Mutating an antibody Fv against an ArsR/SmtB family transcription factor

Target, from Gammaproteobacteria: MSLPTSESLCSPQLFFKALAEPTRLKIILLLFKKTELCVCDFTQVFAMEQPRISRYLAELKGFDLIVGERRGKWVYYRLNINAGDWRYDVIQTTLAQQADFIKTELATLLSADNCC

Starting Fv, numbered sequentially along each chain: VH: QVQLPESGPRLVKPSETLSLTCSVSGERMNYVHDKYTWIRQHPGKGLEWIGNIDVIEITNYSPSLKTRLTISIDTSKNQFYLRLNSATAADTAVYYCARMFGNVNDNGLLFKYIDVWGQGTTVTVSS VL: DIVMTQSPLSLPVTPGEPASISCRSSQSLLKPRGNQQLDWYLQKPGQSPQLLIYLVSKRFSGVPDRFSGSGSGTYFTLKISRVEAEDVGVYYCMQSTQAPYTFGQGTKVEIK

Backbone model:
Amino acid sequence: MSLPTSESLCSPQLFFKALAEPTRLKIILLLFKKTELCVCDFTQVFAMEQPRISRYLAELKGFDLIVGERRGKWVYYRLNINAGDWRYDVIQTTLAQQADFIKTELATLLSADNCC
Amino acid sequence: QVQLPESGPRLVKPSETLSLTCSVSGERMNYVHDKYTWIRQHPGKGLEWIGNIDVIEITNYSPSLKTRLTISIDTSKNQFYLRLNSATAADTAVYYCARMFGNVNDNGLLFKYIDVWGQGTTVTVSS
Amino acid sequence: DIVMTQSPLSLPVTPGEPASISCRSSQSLLKPRGNQQLDWYLQKPGQSPQLLIYLVSKRFSGVPDRFSGSGSGTYFTLKISRVEAEDVGVYYCMQSTQAPYTFGQGTKVEIK
Repeated sequence: MSLPTSESLCSPQLFFKALAEPTRLKIILLLFKKTELCVCDFTQVFAMEQPRISRYLAELKGFDLIVGERRGKWVYYRLNINAGDWRYDVIQTTLAQQADFIKTELATLLSADNCC
Repeated sequence: QVQLPESGPRLVKPSETLSLTCSVSGERMNYVHDKYTWIRQHPGKGLEWIGNIDVIEITNYSPSLKTRLTISIDTSKNQFYLRLNSATAADTAVYYCARMFGNVNDNGLLFKYIDVWGQGTTVTVSS
Repeated sequence: DIVMTQSPLSLPVTPGEPASISCRSSQSLLKPRGNQQLDWYLQKPGQSPQLLIYLVSKRFSGVPDRFSGSGSGTYFTLKISRVEAEDVGVYYCMQSTQAPYTFGQGTKVEIK
């Protein structure tokens, strides 16, 4: 089944469906706080192999929620959601009120050396 | 209209802890990209950034002060705090709290600037 | 640490004339992806600092258009096209590209 167009991907149902999986939600919250992260940051933070992390990132990219940019051997990701978008406010409020959900991941990210 | 009055003792004895409170009014502390910031100005000198804290309690400290410095926040009271242990005369200054506004531009890049300053409070460290 | 160096440190001005203040950073403020985090603040006598210019060249809300900023890399300039009496005070550049965030030493602008 093909993914909907980018305009369909703005629907509330599809947005909340994309975030209903814990790892995808954590990736979105980490990207909201740090604005830009690369694949190795995620493998370190989640203690997962790169192919598994890449699958989560591909799912989020298919939901049109993140964009990637290749720089050398690594791909860097950022949110595809700007200030003024209602989804930006949902993510912001989620992080401001539920930061404990990513407490461990964020602590690892802030303490680790840059791996990219 | 956001305001950031500073409060705390104006005279601190050497070796004691310098403690200040910044009370934020006119907005709730809830935006994760805002940095609640302490800056000081020594007599006849320029501005020195001390450190900051955000609403999810991530701190960043000036390396020269880090070993003596604690910045904390209480979002339920809409306040953030400065503690500087083992004060010396070199800590005599006007202390400002400030909000560093953060936002993300159309390219997804974070930018920031200090858009609100407190009125400043003079702290003297003297015996 | 990125050291910010302002010139001149004292700038006597005549109202109606232009003024220019420079700010040099010890390291480039350019990032491969990122904004140049260079701001200008004015501290009028007896007051707290106030923001004039952010992101090198963007005027903050309510700042008159006689103030402009420019520059890139390690060299930045604040210009006042026609100085007014209300423009006296100490001007600071600030970088927030990397911690510790650092200010220039200030430029005192006064009427001669």

All structures and binding changes described here come from computation, and none is an experimental observation.

1. Bearing heavy-chain I56->T/N103->D, the Fv is predicted to bind far more weakly than the starting design, which remains the incumbent. In that design, I56 in CDR-H2 packs against target K33 and A99, while N103 in CDR-H3 only grazes target A83 and Y88. The variant has no reliable modelled placement, so its contacts are unknown. A small, polar threonine may cover the nonpolar stem of the lysine poorly, but the new charge at 103 could also contribute.

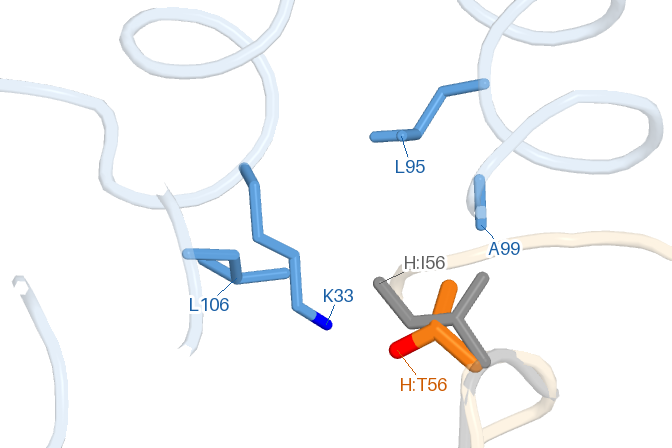
Heavy-chain I56->T overlaid on the earlier design's pose near target K33, L95, A99 and L106, with the old side chain gray, the new one orange and target residues blue. These views use one predicted model apiece and draw its polar contacts as dashes; the text counts only contacts that most of the models share.

2. Introduced into the incumbent, heavy-chain N103->H/D106->N is a predicted improvement for binding. Both positions lie in CDR-H3. H103 gives up the faint contacts of the asparagine, whereas N106 packs on target N82, where the aspartate had no lasting partner. A neutral amide is plausibly cheaper to shield from water than a carboxylate, although the two mutations are not separated. Both are carried forward.

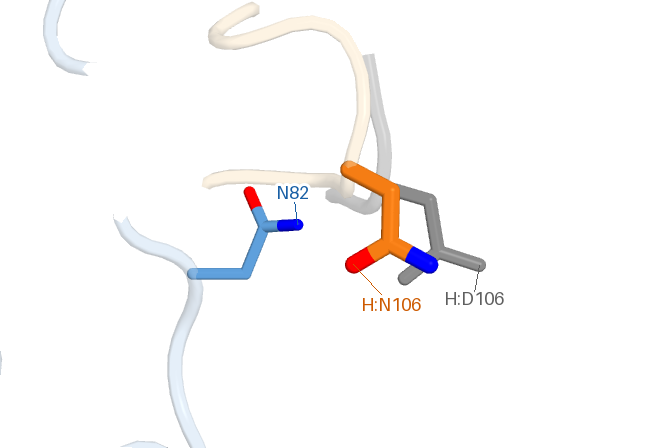
Heavy-chain D106->N beside target N82.

3. Heavy-chain Y31->F/I56->M/N107->Y with light-chain R33->D is likely a major setback. No trustworthy complex emerges, so only the old contacts offer clues. Phenylalanine lacks the hydroxyl with which Y31, in CDR-H1, hydrogen-bonds to target Y88. Methionine replaces a branched side chain fitted against target K33, L95 and A99, and tyrosine adds bulk where the N107 backbone bonds to target R78. In CDR-L1, aspartate reverses a charge that forms salt bridges with target E36 and E69, though it also sits near target R71 and R78. Any of these changes could be responsible.

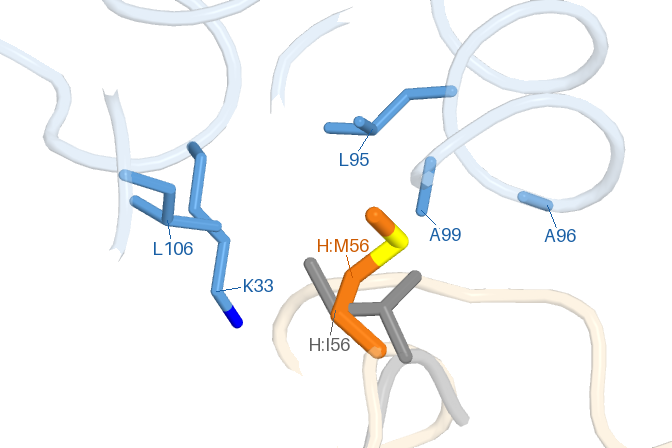
Heavy-chain I56->M superimposed on the earlier design's pose, with target K33, L95, A96, A99 and L106.

4. Heavy-chain N30->H/Y31->T/H33->Y/I56->V versus the incumbent: a large predicted advantage to the incumbent. In CDR-H1, H30 loses the backbone hydrogen bond to target Q92 and only brushes that helix. T31 packs on Q92 but drops the bond to target Y88. Y33 preserves the contacts with target F32 but no longer packs on target K33. V56 keeps the partners of the isoleucine, and heavy-chain V104 gains packing on target T35. The loss of hydrogen bonds from CDR-H1 may outweigh these gains.

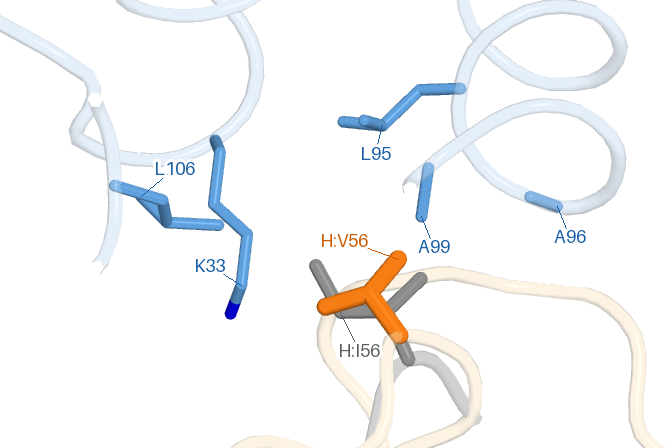
Heavy-chain I56->V among target K33, L95, A96, A99 and L106.

5. Computed binding places heavy-chain N30->F with light-chain T97->N above the incumbent. F30 retains the backbone hydrogen bond to target Q92 and adds packing on target T93 and A96, a helical surface whose methyl groups suit a nonpolar ring. Nearby, heavy-chain Y31 trades its bond to target Y88 for packing on Q92, and heavy-chain H33 loses its packing on target K33. Position 97, in CDR-L3, has no stable target contact before or after. The ring is therefore the more plausible source of the gain, though it is not tested alone. Both mutations join the incumbent.

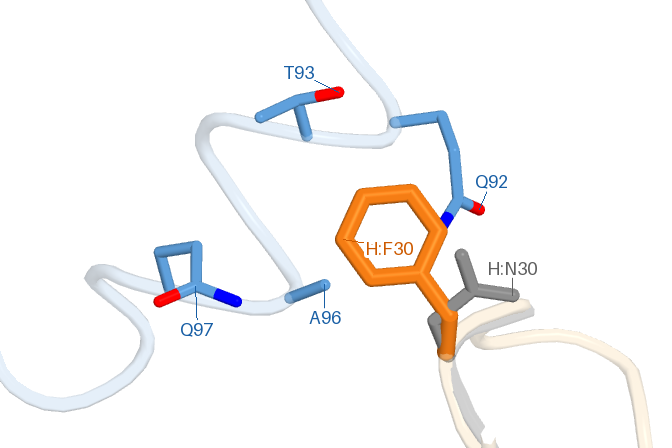
Heavy-chain N30->F against target Q92, T93, A96 and Q97.

6. With heavy-chain F30->Y/H103->S/N106->D/K112->R, the Fv is expected to bind much less strongly. Y30 keeps the contacts of the phenylalanine and adds a hydrogen bond to target T93. S103, like the histidine, only skims target A83, and D106 exchanges packing on target N82 for a backbone bond to it. R112 brings positive charge close to target K33, where the lysine had no steady contact. Heavy-chain V32 also loses its backbone bond to K33, and heavy-chain I56 its packing on target L95. Repulsion and looser packing may cost more than the new bonds return.

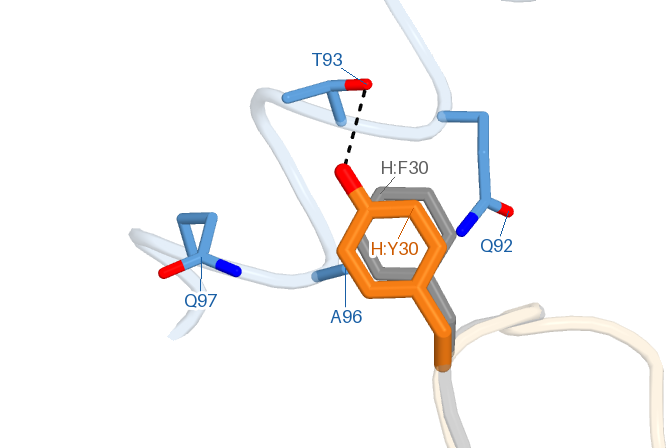
Heavy-chain F30->Y with target Q92, T93, A96 and Q97.

7. In the same incumbent, heavy-chain F30->Y/N106->D/L109->R/K112->Q is a severe setback for predicted binding. Y30 again bonds to target T93 while packing along the helix, and D106 again swaps packing on target N82 for a backbone bond. R109 forms a salt bridge with target E36, where the leucine had no regular partner, and position 112 stays free of the target. These mostly favorable contacts do not explain the result. Because the repulsion at 112 is absent here, suspicion shifts toward the mutations shared with trial 6, F30->Y and N106->D.

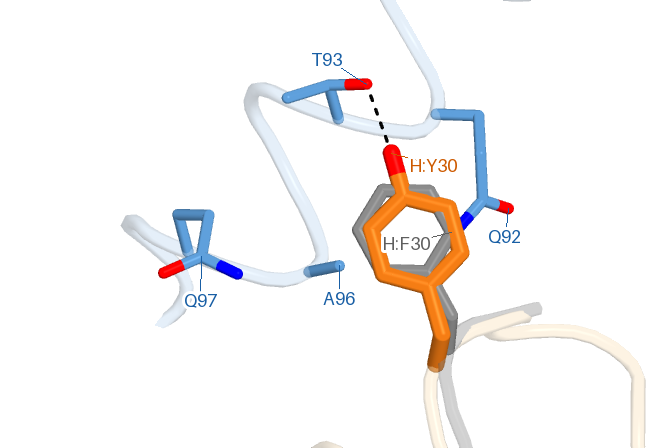
Heavy-chain F30->Y alongside target Q92, T93, A96 and Q97.

8. Heavy-chain V104->W with light-chain P32->Y is likely a setback. V104 in CDR-H3 only grazes target T35, A83 and Y88, whereas the tryptophan packs on the hydrophobic group of target F32, L79 and Y88. In CDR-L1, Y32 packs on target E69 and R71, where the proline made no steady contact. However, heavy-chain V32 loses its packing on target F32, and heavy-chain N106 its packing on target N82. In this setting the larger rings may win their contacts by displacing existing ones, and the incumbent stays.

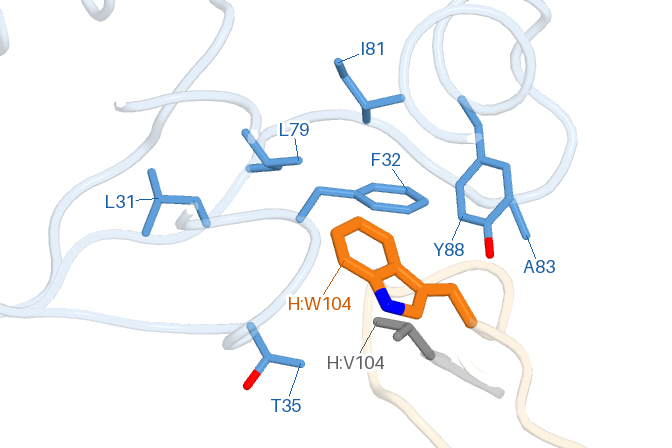
Heavy-chain V104->W with target L31, F32, T35, L79, I81, A83 and Y88.

9. Comparing heavy-chain F30->I/N106->D with the incumbent, predicted binding favors the incumbent by a wide margin. I30 loses the backbone bond to target Q92 and makes only glancing contact with Q92 and A96, so hydrophobicity alone does not seem to reproduce the fit of the ring. D106 merely brushes target R78 and N82. Heavy-chain V32 stops packing on Q92, while light-chain R33 gains packing on target R71. Every return to D106 accompanies a large predicted loss, but always alongside a replacement of F30, so their effects cannot be separated.

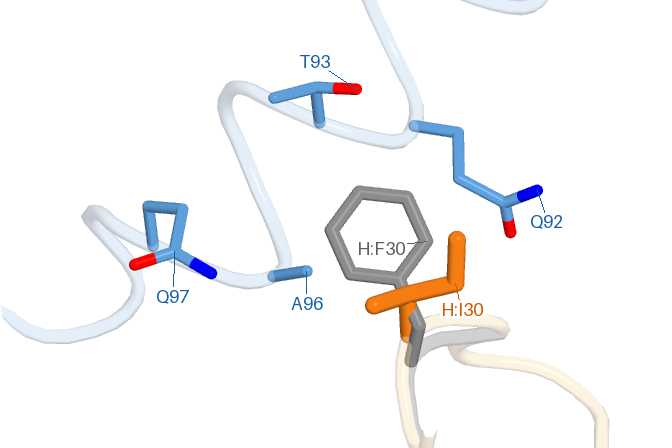
Heavy-chain F30->I near target Q92, T93, A96 and Q97.

10. The prediction for heavy-chain F101->K/V104->W/N105->L with light-chain P32->Y puts it above the incumbent. W104 packs on target F32, L79 and Y88 as in trial 8, and now also hydrogen-bonds to the backbone of target I81. Light-chain Y32 adds a hydrogen bond to target E69 to its packing on E69 and R71. Heavy-chain N107 gains a backbone bond to target N82 and heavy-chain H33 regains packing on target K33, though heavy-chain V32 loses its backbone bond to K33. Position 101 has no steady target contact before or after, and L105, like the asparagine, only skims the loop around target N82. Yet these two mutations are all that distinguishes this variant from trial 8, so one or both may reshape CDR-H3 and let the rings settle. All four are carried forward.

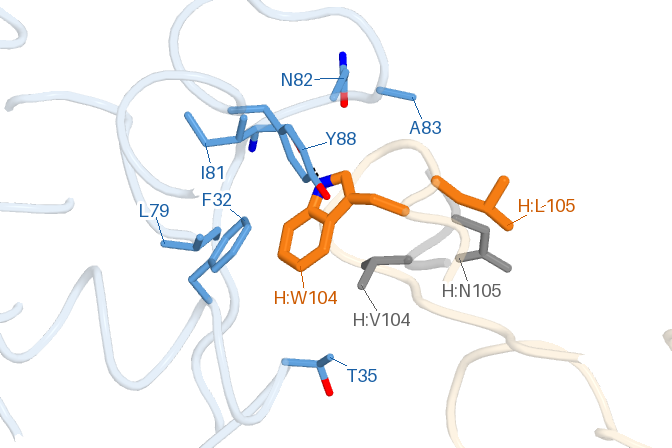
Heavy-chain V104->W/N105->L with target F32, T35, L79, I81, N82, A83 and Y88.

11. Carrying heavy-chain F30->E and light-chain R33->Q, the Fv is predicted to bind far less strongly. E30 keeps the backbone bond to target Q92 but loses the ring's packing on target T93, A96 and Q97. Heavy-chain H33 also stops packing on target K33. Light-chain Q33 looks benign: it still packs on target R78, removes the like-charge pairing there and hydrogen-bonds to target E69. Replacing a ring with a carboxylate over the helix thus seems the likelier cause.

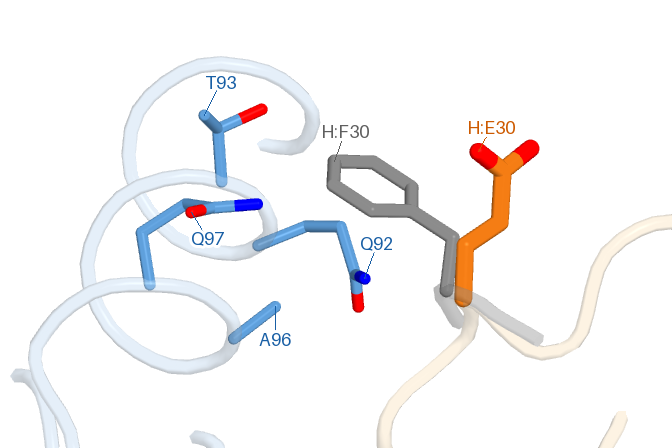
Heavy-chain F30->E facing target Q92, T93, A96 and Q97.

12. Added to the incumbent, heavy-chain L105->Y with light-chain Y32->W is about neutral for predicted binding. Y105 drops the faint leucine contacts with target I81, N82 and A83. W32 reproduces both the packing on target E69 and R71 and the hydrogen bond to E69. Either ring offers a flat face and a hydrogen-bond donor, which may explain the tolerance. Neither mutation is kept.

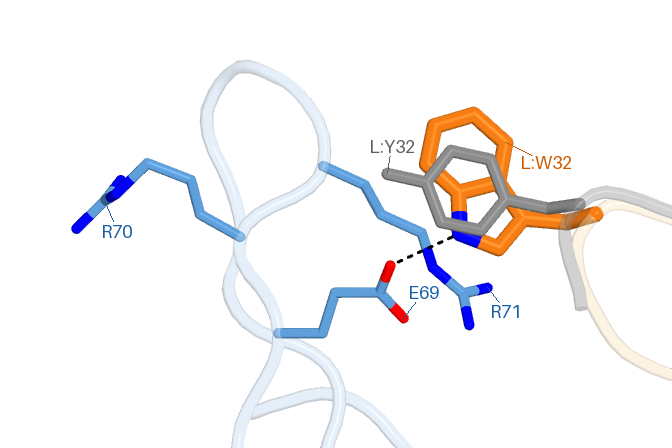
Light-chain Y32->W beside target E69, R70 and R71.

13. Heavy-chain F30->Q/V32->K/H33->F/I58->N is likely a large setback. The variant cannot be placed with confidence, but the incumbent shows what is at stake. Glutamine removes the ring lying on target T93, A96 and Q97. Lysine puts a charge where V32 nestles among target F32, Q92, L95 and A96. Phenylalanine cannot supply the side-chain hydrogen bond from H33 to the backbone of target F32. In CDR-H2, asparagine replaces the isoleucine covering target K33, L106 and L110. Each change is chemically unfavorable, and none can be singled out.

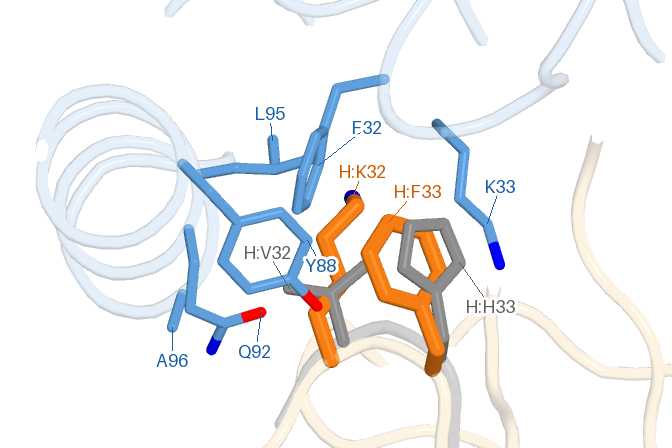
Heavy-chain V32->K/H33->F laid over the earlier design's pose, with target F32, K33, Y88, Q92, L95 and A96.

14. Heavy-chain H33->W/K35->E versus the incumbent: the predicted advantage goes to the incumbent. W33 retains packing on target F32 and K33 and reaches target T35, but loses the hydrogen bond to the F32 backbone. E35, also in CDR-H1, removes a positive charge near target K33 without forming a salt bridge or any other stable contact. The lost bond may matter more than the added surface and reduced repulsion.

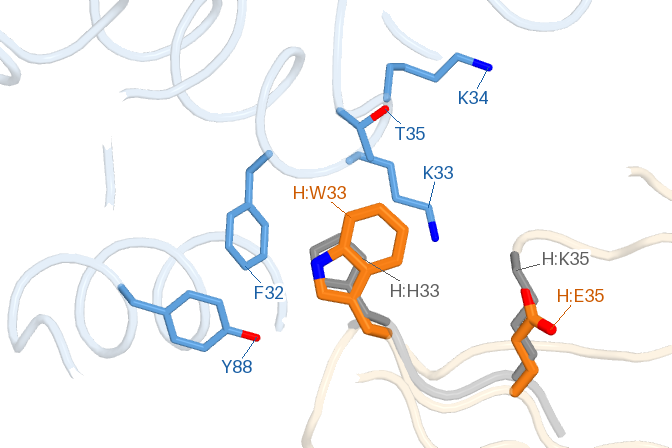
Heavy-chain H33->W/K35->E with target F32, K33, K34, T35 and Y88.

The best design is the incumbent from trial 10, with a confidently modelled interface and far better predicted binding than the start. It carries heavy-chain N30->F/F101->K/N103->H/V104->W/N105->L/D106->N and light-chain P32->Y/T97->N.

Final Fv: VH: QVQLPESGPRLVKPSETLSLTCSVSGERMFYVHDKYTWIRQHPGKGLEWIGNIDVIEITNYSPSLKTRLTISIDTSKNQFYLRLNSATAADTAVYYCARMKGHWLNNGLLFKYIDVWGQGTTVTVSS VL: DIVMTQSPLSLPVTPGEPASISCRSSQSLLKYRGNQQLDWYLQKPGQSPQLLIYLVSKRFSGVPDRFSGSGSGTYFTLKISRVEAEDVGVYYCMQSNQAPYTFGQGTKVEIK

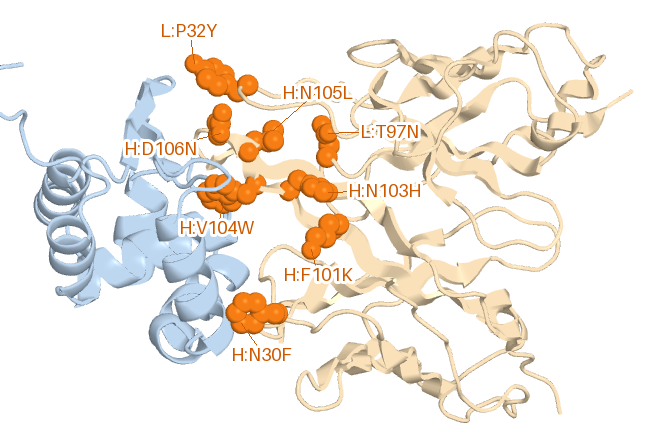
The whole final complex, with the target pale blue, the Fv pale orange and side chains that differ from the start as orange spheres.

The predictions favor nonpolar coverage of the target's helices, secured by hydrogen bonds involving the backbone. On the heavy chain, this means phenylalanine at 30 over target T93, A96 and Q97, a compact valine at 32 by target F32 and L95, and histidine at 33 bonding to the F32 backbone. Isoleucines at 56 and 58 cover target K33, L95, A99, L106 and L110, while heavy-chain D54 pairs with the charge of K33. CDR-H3 is best served by a neutral amide at 106 against target N82, and by tryptophan at 104 against target F32, L79 and Y88, the latter favored only in company with K101 and L105. Light-chain position 32 suits an aromatic hydrogen-bond donor facing target E69 and R71.

Although they come from combined mutations, the predictions argue against replacing heavy-chain F30, H33 or I56, restoring aspartate at heavy-chain 106, or putting polar or charged groups on the hydrophobic patches. They also give no reason to trade an established fit for an extra hydrogen bond or salt bridge.